# Substitutions in an antibody Fv against a polyketide cyclase/dehydrase

The starting design was an antibody Fv modelled against a polyketide cyclase/dehydrase, lying across several target loops and the strands and helix beside them. Computation alone supplied every structure and binding effect described here; nothing was measured.

Target sequence: MSSLHEVRHVSVSIARAPAEVYAFASNPENLPRWATGLAGTIANVGGAWIADSPAGRVTVRFVERNTLGVLDHEIVLASGATIHTPMRVVPNGSGSEVTLTLFRLEGVSDERFSEDARWVEKDLNALKRLLER

Starting Fv: VH: QVQLVQSGAEVKKPGASVKVSCKASGRDNRLAFIHWVRQAPGQGLEWMGRILPYWPDEKYAPRLQDRVTMTRDTSTSTVYMELSSLRSEDTAVYYCARGTGGRPMDYWGQGTTVTVSS VL: DVVMTQSPLSLPVTLGQPASISCKSSQSLLNDLGNTLLHWFQQRPGQSPRRLIYKVSNRSSGVPDRFSGSGSGTDFTLKISRVEAEDVGVYYCMQSTQSPPTFGQGTRLEIK

Predicted structure:
Amino acid sequence: MSSLHEVRHVSVSIARAPAEVYAFASNPENLPRWATGLAGTIANVGGAWIADSPAGRVTVRFVERNTLGVLDHEIVLASGATIHTPMRVVPNGSGSEVTLTLFRLEGVSDERFSEDARWVEKDLNALKRLLER
Amino acid sequence: QVQLVQSGAEVKKPGASVKVSCKASGRDNRLAFIHWVRQAPGQGLEWMGRILPYWPDEKYAPRLQDRVTMTRDTSTSTVYMELSSLRSEDTAVYYCARGTGGRPMDYWGQGTTVTVSS
Amino acid sequence: DVVMTQSPLSLPVTLGQPASISCKSSQSLLNDLGNTLLHWFQQRPGQSPRRLIYKVSNRSSGVPDRFSGSGSGTDFTLKISRVEAEDVGVYYCMQSTQSPPTFGQGTRLEIK
């Protein structure tokens, strides 16, 4: 099926400059500190970022570091299937807005999709708390 | 809290197939596996395979991979295990169990008895 | 496949006394991220298995502190400091470091 997916943008406002937020969030080693629903341990193994995730051992691919606030990443499952996560940092006054775009998986119930959004919100709020200390 | 509810007991003849369902309810991480584990009468536990409920990621025990298929229905939060070419040694209780890679099988279904007899 | 060997296979114990179950693997269970994926399960008579311990020594929620796990590499131990009547059942170790995950043969704990 090639239809459009339902989407939800989940965002958080962080009282820190975009460069500070980007530097922290773009570092793969920081991922377990805030995205606990995704990774428990991450390490660079042979040039690839490997994580012990809820779905077992996965490869995490980050977009090339940039000055545009783009934090897109992919989770590559053991099967080769990929989970795409568009993520952005943009200015919000003297601080930042961090947004993650969540697409509804094919066949997923309303309840499951809402739960997915709540987990993303929890992780983004953890990022906020870490950066705002 | 996750609950796993399995389909009812089945009696099959050698050569047939069986399909057991496992419905998950409650709050759960979308990346958690559902595993299938069987236990023949008076014997230990044998891992059969695992499936992700929302992505195409399945892995089967090598001893069973020619006979086992695991599928999903995301709309009902249900996964299925189908075992074909049944033999008398496939008589067992079949469990589904939810877990993550580092913390496997923390929630178990009630078990489904499959009896293979002529 | 990683072979998991438990001893003893049968363990009669007096109420209130300690119990110890050994589990040995045919290869190291330490993965390349520094985690040792060795777990313990309890199956009471007529019940589904229940996870007691994950990653060697971490107790699952609701598991009494009289249960403890230890070990590294290929040698692991489950201990019960004071056996109670409800501890009767079969105990399994399991590794998930290598695919396929594999269980030990089980240790049947009985009250003398």

Numbering runs sequentially along each chain, and antibody residues are marked heavy or light. Heavy CDR-H1 stretched from the target's P54–A55 loop to helix residues E115 and D116, while CDR-H2 met target L77, I83 and L105. Light CDR-L1 covered the strands around target D52. Each design was made from, and compared with, the best so far, called the reference.

## Light N31K

Light N31K, in CDR-L1, greatly worsened predicted binding. The asparagine had only grazed target D52, and with lysine the Fv could not be placed reliably. The faint original contact did not explain the loss.

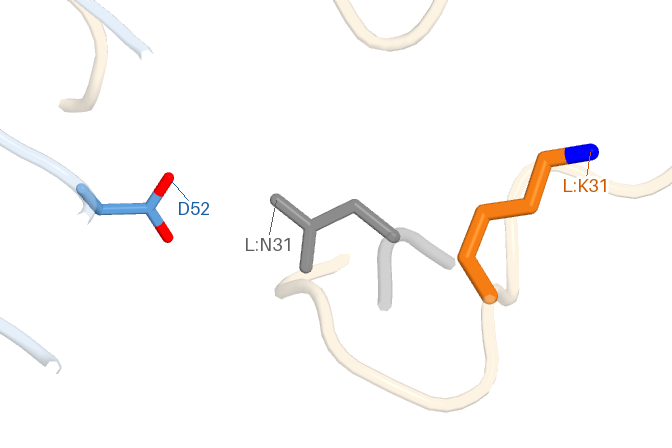
Light N31K overlaid on the earlier pose near target D52, with the old side chain gray, the new one orange and target residues blue. Only one of the repeated predictions is pictured each time, with dashes for its possible hydrogen bonds; some don't hold up in repeat predictions, and the text doesn't count them.

## Heavy N29S

For heavy N29S, in CDR-H1, predicted affinity fell. The asparagine had hydrogen-bonded to the backbone of target G37 and rested against P54, whereas the variant's placement was uncertain. Serine may have been too short to span that gap.

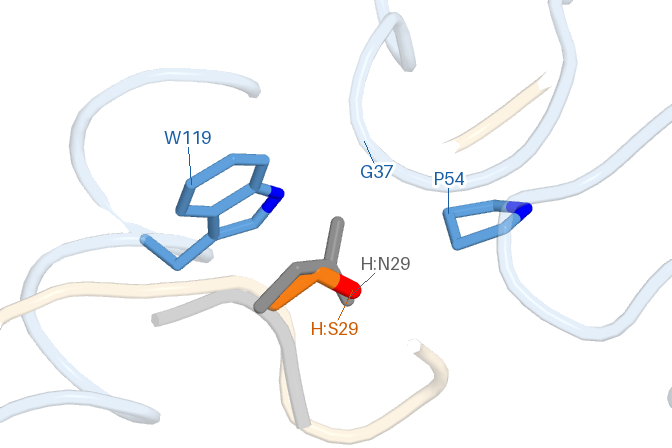
Heavy N29S with target G37, P54 and W119.

## Light L33P

Modelled binding by light L33P trailed the reference by a wide margin. This CDR-L1 leucine had lain across target strand residues A43, I50, A51 and D52, and no dependable complex emerged with proline. Proline probably covered less of that surface and constrained the loop.

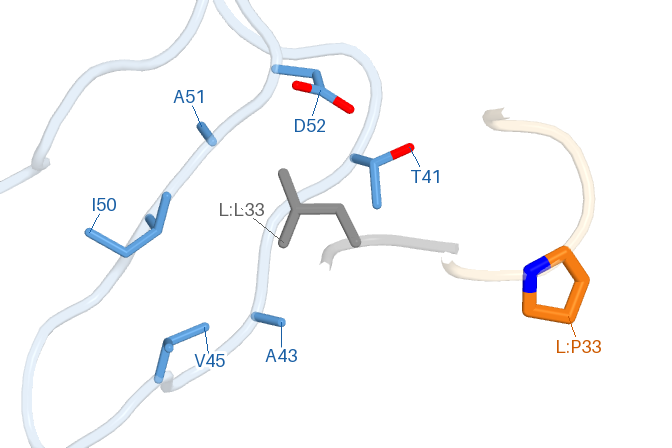
Light L33P overlaid on the earlier pose, with target A43, I50, A51 and D52.

## Heavy W55Y

With heavy W55Y, in CDR-H2, predicted binding improved. Tyrosine met the same hydrophobic patch as tryptophan: target L77, I83 and L105. The smaller ring may have fitted more easily, although the unchanged partners left the reason open. This design became the reference.

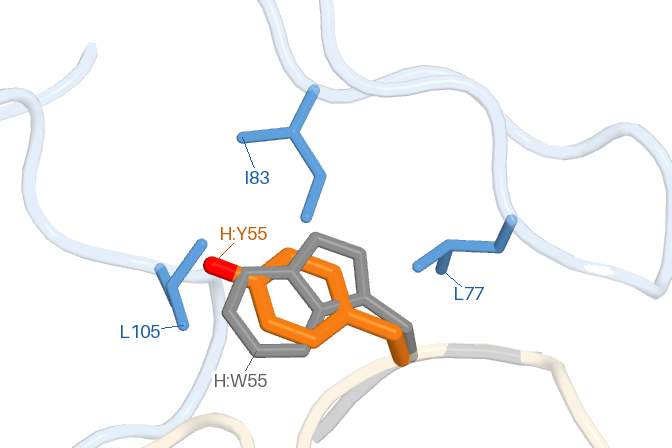
Heavy W55Y with target L77, I83 and L105.

## Heavy Y54N

For heavy Y54N, in CDR-H2, computed affinity dropped. Tyrosine had leaned on target R112, which asparagine hardly reached, suggesting that a broad ring suited the long arginine side chain. Heavy N29 also lost contact with target W119, and heavy S75 lost its backbone hydrogen bond to target G107.

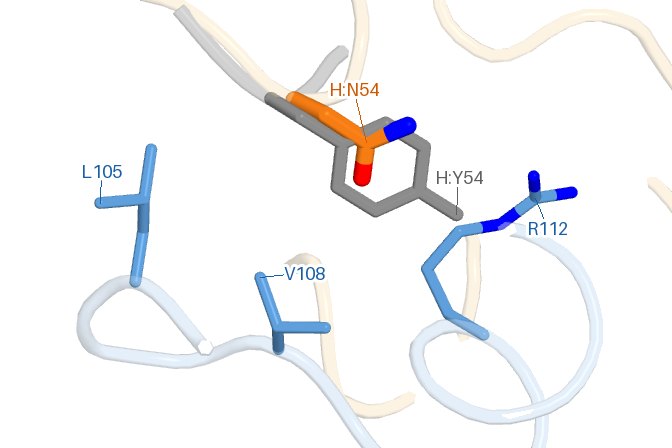
Heavy Y54N with target L105, V108 and R112.

## Heavy R30Y and L31R

The design with heavy R30Y and L31R, both in CDR-H1, lagged far behind the reference in predicted binding. Heavy R30 had contacted target D116, while heavy L31 had nestled against target P54 and A55, sharing a backbone hydrogen bond with the latter. The variant had no trustworthy placement. Removing a positive charge near an aspartate or adding one at a nonpolar spot could each have been responsible.

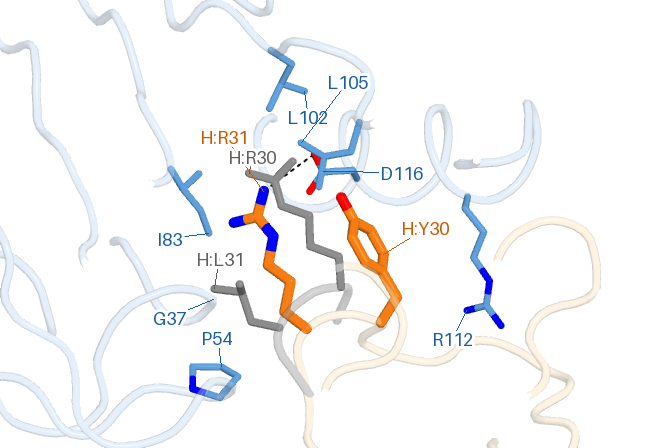
Heavy R30Y and L31R with target P54, I83, L105 and D116.

## Light L33Y

Light L33Y made modelled binding much worse. The CDR-L1 leucine had covered target I50, A51 and D52 in the reference, and tyrosine left the complex unresolved. Taken with the proline result, this suggested a site suited to leucine's size and shape.

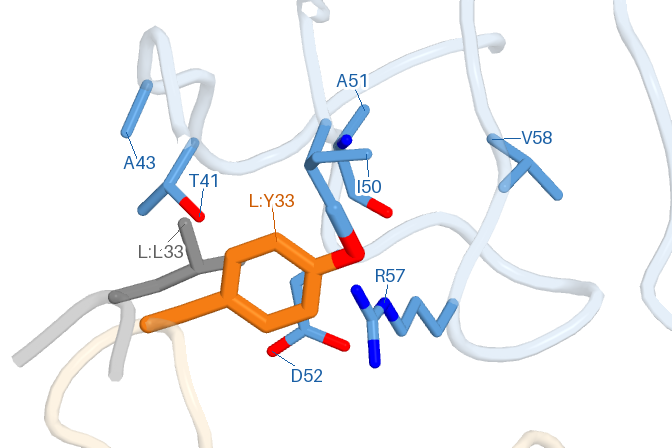
Light L33Y with target I50, A51, D52 and R57.

## Heavy F33A

For heavy F33A, in CDR-H1, predicted affinity rose. Phenylalanine had pressed against target A55 and G56, whereas alanine only brushed P54. Light D32 gained contact with target V45, although heavy L31 lost its packing against target A55 and heavy G101 its backbone hydrogen bond to target P54. Removing the ring may have let the Fv settle more comfortably. The new reference carried heavy F33A and W55Y.

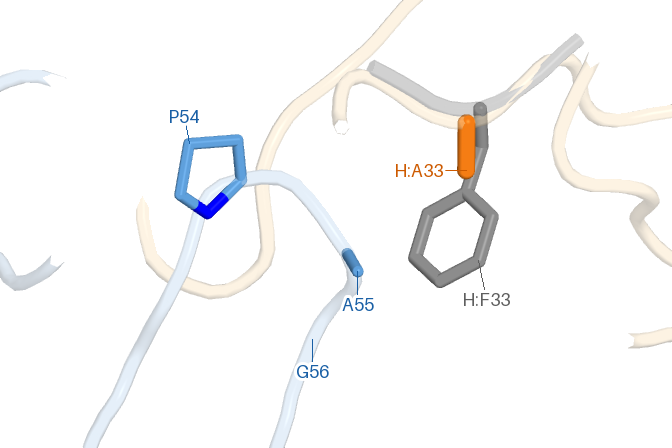
Heavy F33A with target P54, A55 and G56.

## Heavy N29W and Y55V

Computed binding with heavy N29W and Y55V fell far short of the reference. Heavy N29 had bonded to the target G37 backbone and touched P54 and W119, while heavy Y55 had covered the hydrophobic patch. No reliable arrangement replaced these. Crowding by tryptophan and poor coverage by valine were both plausible, but could not be separated.

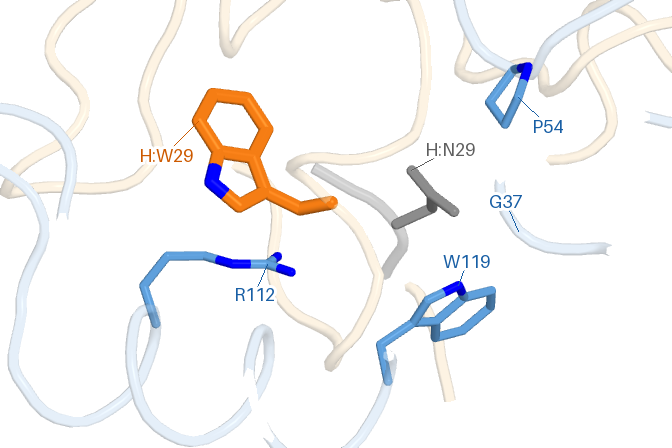
Heavy N29W overlaid on the earlier pose, with target G37, P54, R112 and W119.

## Heavy Y55M and G101Y

Pairing heavy Y55M with G101Y sharply worsened predicted binding and left the pose uncertain. Methionine replaced the ring facing target L77, I83 and L105. Tyrosine replaced a CDR-H3 glycine whose backbone had bonded to that of target S53, a close approach that bulk might obstruct. Neither substitution was tested alone.

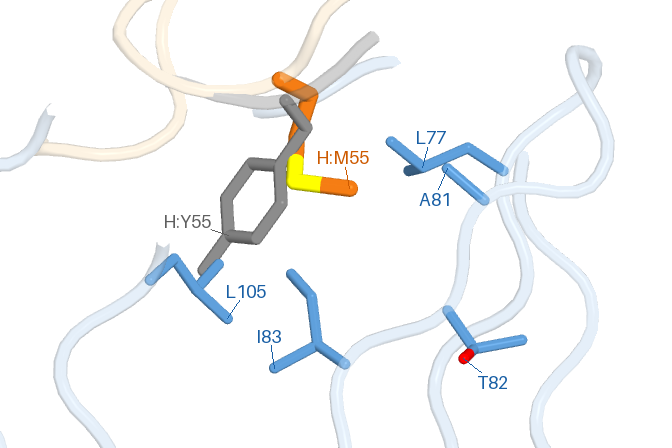
Heavy Y55M with target L77, A81, T82, I83 and L105.

## Heavy A33W

For heavy A33W, modelled affinity declined. Tryptophan restored this CDR-H1 position's contact with target A55 and G56, along with the backbone bond from heavy G101 to target P54. However, light D32 left target V45, and light N35 lost its hydrogen bond to target T41. As with phenylalanine, a large ring here seemed to come at the light chain's expense.

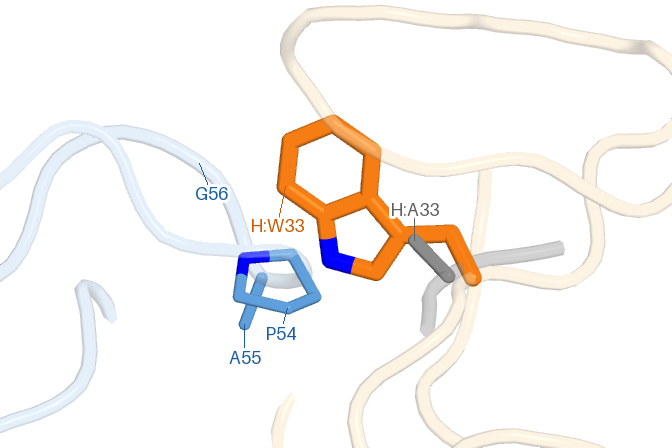
Heavy A33W with target P54, A55 and G56.

## Heavy L52V

Predicted binding by heavy L52V, in CDR-H2, was far behind the reference. Leucine had bridged target A55 and L77, but valine, apparently too short, reached only A55. Heavy N29 also lost its hold on target G37 and P54, and heavy R30 its salt bridge to target D116. New hydrogen bonds elsewhere did not compensate.

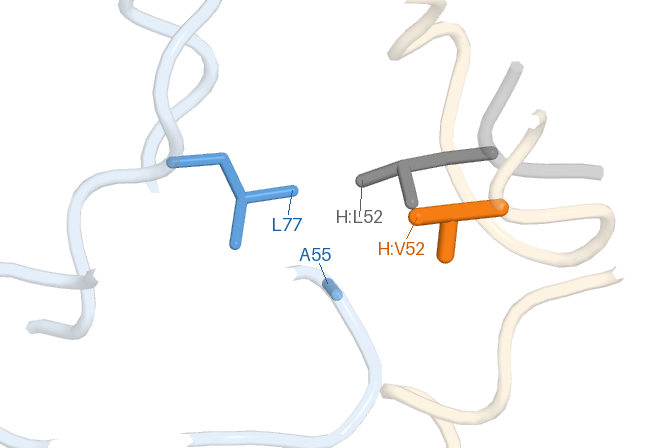
Heavy L52V with target A55 and L77.

## Heavy L31V and Y55V

Together, heavy L31V and Y55V made predicted binding far worse. The CDR-H1 leucine had rested on target P54 and shared a backbone hydrogen bond with A55, while the CDR-H2 tyrosine had spanned target L77, I83 and L105. The variant could not be positioned with confidence. Either valine may have been too short for its site.

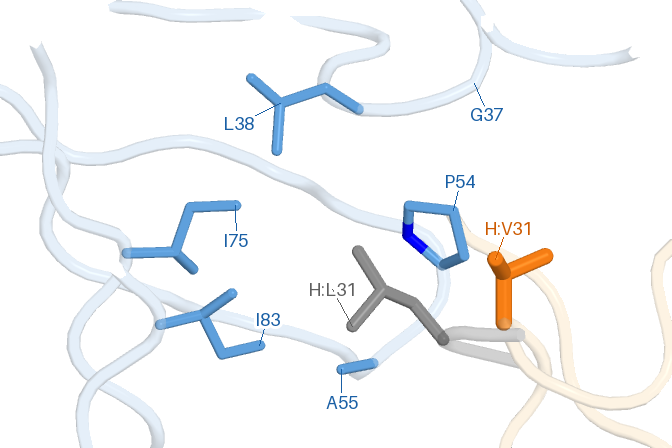
Heavy L31V overlaid on the earlier pose, with target P54, A55, I75 and I83.

## Heavy A32S

For heavy A32S, in CDR-H1, computed affinity fell steeply. Both side chains merely skimmed target P54. Heavy N29 lost contact with that proline and heavy T74 lost its hydrogen bond to target E106, while heavy R50 and light N31 gained bonds to target A55 and D52, respectively. These mixed shifts did not account for so large a decline.

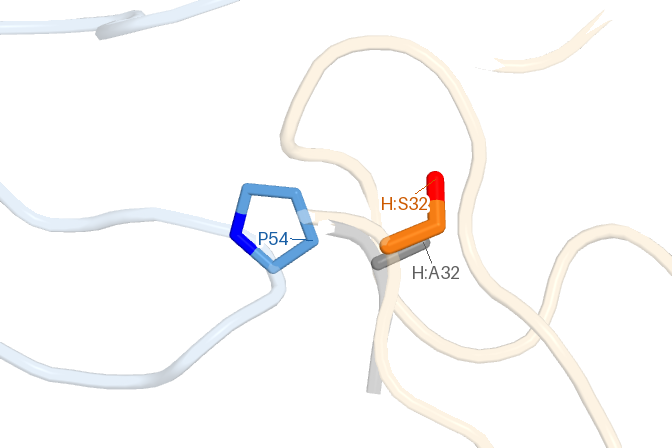
Heavy A32S with target P54.

## Heavy D57R

Modelled binding by heavy D57R trailed far behind the reference. The CDR-H2 aspartate had sat against target L77 and S79 and hydrogen-bonded to the backbone of A78 and S79. Arginine gave no dependable complex, perhaps because a long hydrogen-bond donor could not replace a short acceptor at that loop.

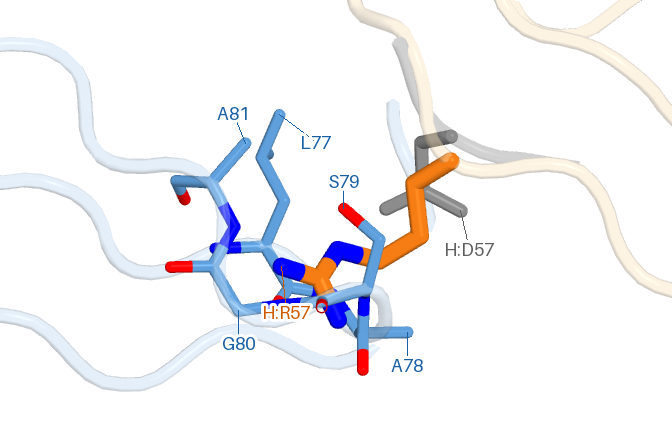
Heavy D57R overlaid on the earlier pose, with target L77, A78 and S79.

## Heavy D28S and G102N

With heavy D28S and G102N, predicted binding improved. In CDR-H1, serine kept the hydrogen bond from its backbone to target R112 and added one to W119. In CDR-H3, asparagine settled against target G40 and S53, where glycine had scarcely reached D52. Heavy Y54 also gained contact with target L105. Either substitution could have helped, and both entered the reference.

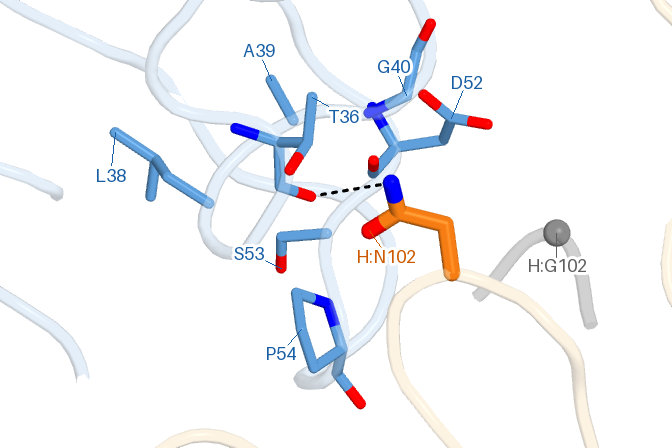
Heavy G102N with the old binder overlaid on the new pose, beside target G40, D52 and S53.

## Heavy A32Y and L52M

For heavy A32Y with L52M, predicted affinity fell. Tyrosine only grazed target P54 and A55, and methionine kept leucine's contacts with target A55 and L77. Despite gains elsewhere, heavy L31 lost its packing against target P54 and its backbone bond to A55, and heavy T74 its bond to target E106. Either substitution may have nudged CDR-H1 out of place.

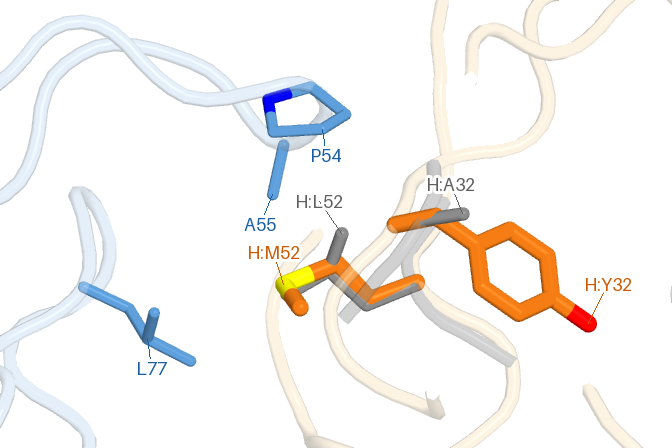
Heavy A32Y and L52M with target P54, A55 and L77.

## Heavy D28S, F33A, W55Y and G102N

The best design carried these four heavy substitutions and an unchanged light chain. Its predicted binding far surpassed that of the start, and its interface was modelled with confidence.

Final Fv: VH: QVQLVQSGAEVKKPGASVKVSCKASGRSNRLAAIHWVRQAPGQGLEWMGRILPYYPDEKYAPRLQDRVTMTRDTSTSTVYMELSSLRSEDTAVYYCARGTGNRPMDYWGQGTTVTVSS VL: DVVMTQSPLSLPVTLGQPASISCKSSQSLLNDLGNTLLHWFQQRPGQSPRRLIYKVSNRSSGVPDRFSGSGSGTDFTLKISRVEAEDVGVYYCMQSTQSPPTFGQGTRLEIK

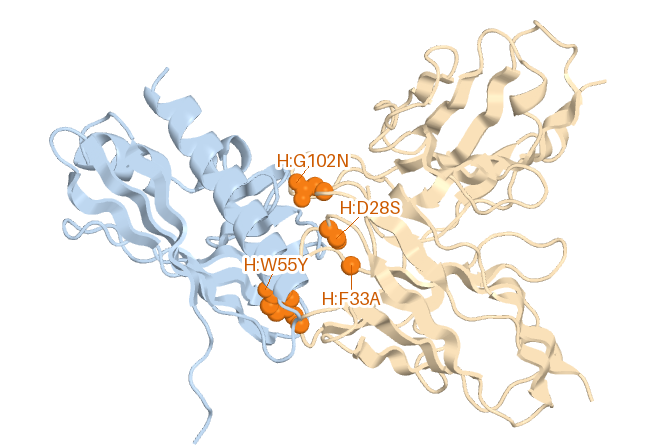
The whole final complex, with the target pale blue, the binder pale orange and side chains that differ from the start as orange spheres.

The predictions favored nonpolar side chains of well-matched size: heavy Y55 on target L77, I83 and L105, heavy L52 between target A55 and L77, heavy L31 on target P54, and light L33 across the strands around target I50. They also favored the ring of heavy Y54 against target R112, and heavy N29 and D57 bonding to the target backbone at G37 and A78–S79. The preferred model kept salt bridges from heavy R27, heavy R30 and light D32 to target E115, D116 and R57, respectively. Heavy S28 and N102 were favored as a pair.

Beside the target's P54 loop, the predictions preferred alanine at heavy 32 and 33. They disfavored serine at heavy 32, large rings at heavy 33, shorter side chains at heavy 29, 52 and 54, proline or tyrosine at light 33, and the positive charges tried at light 31 and heavy 57.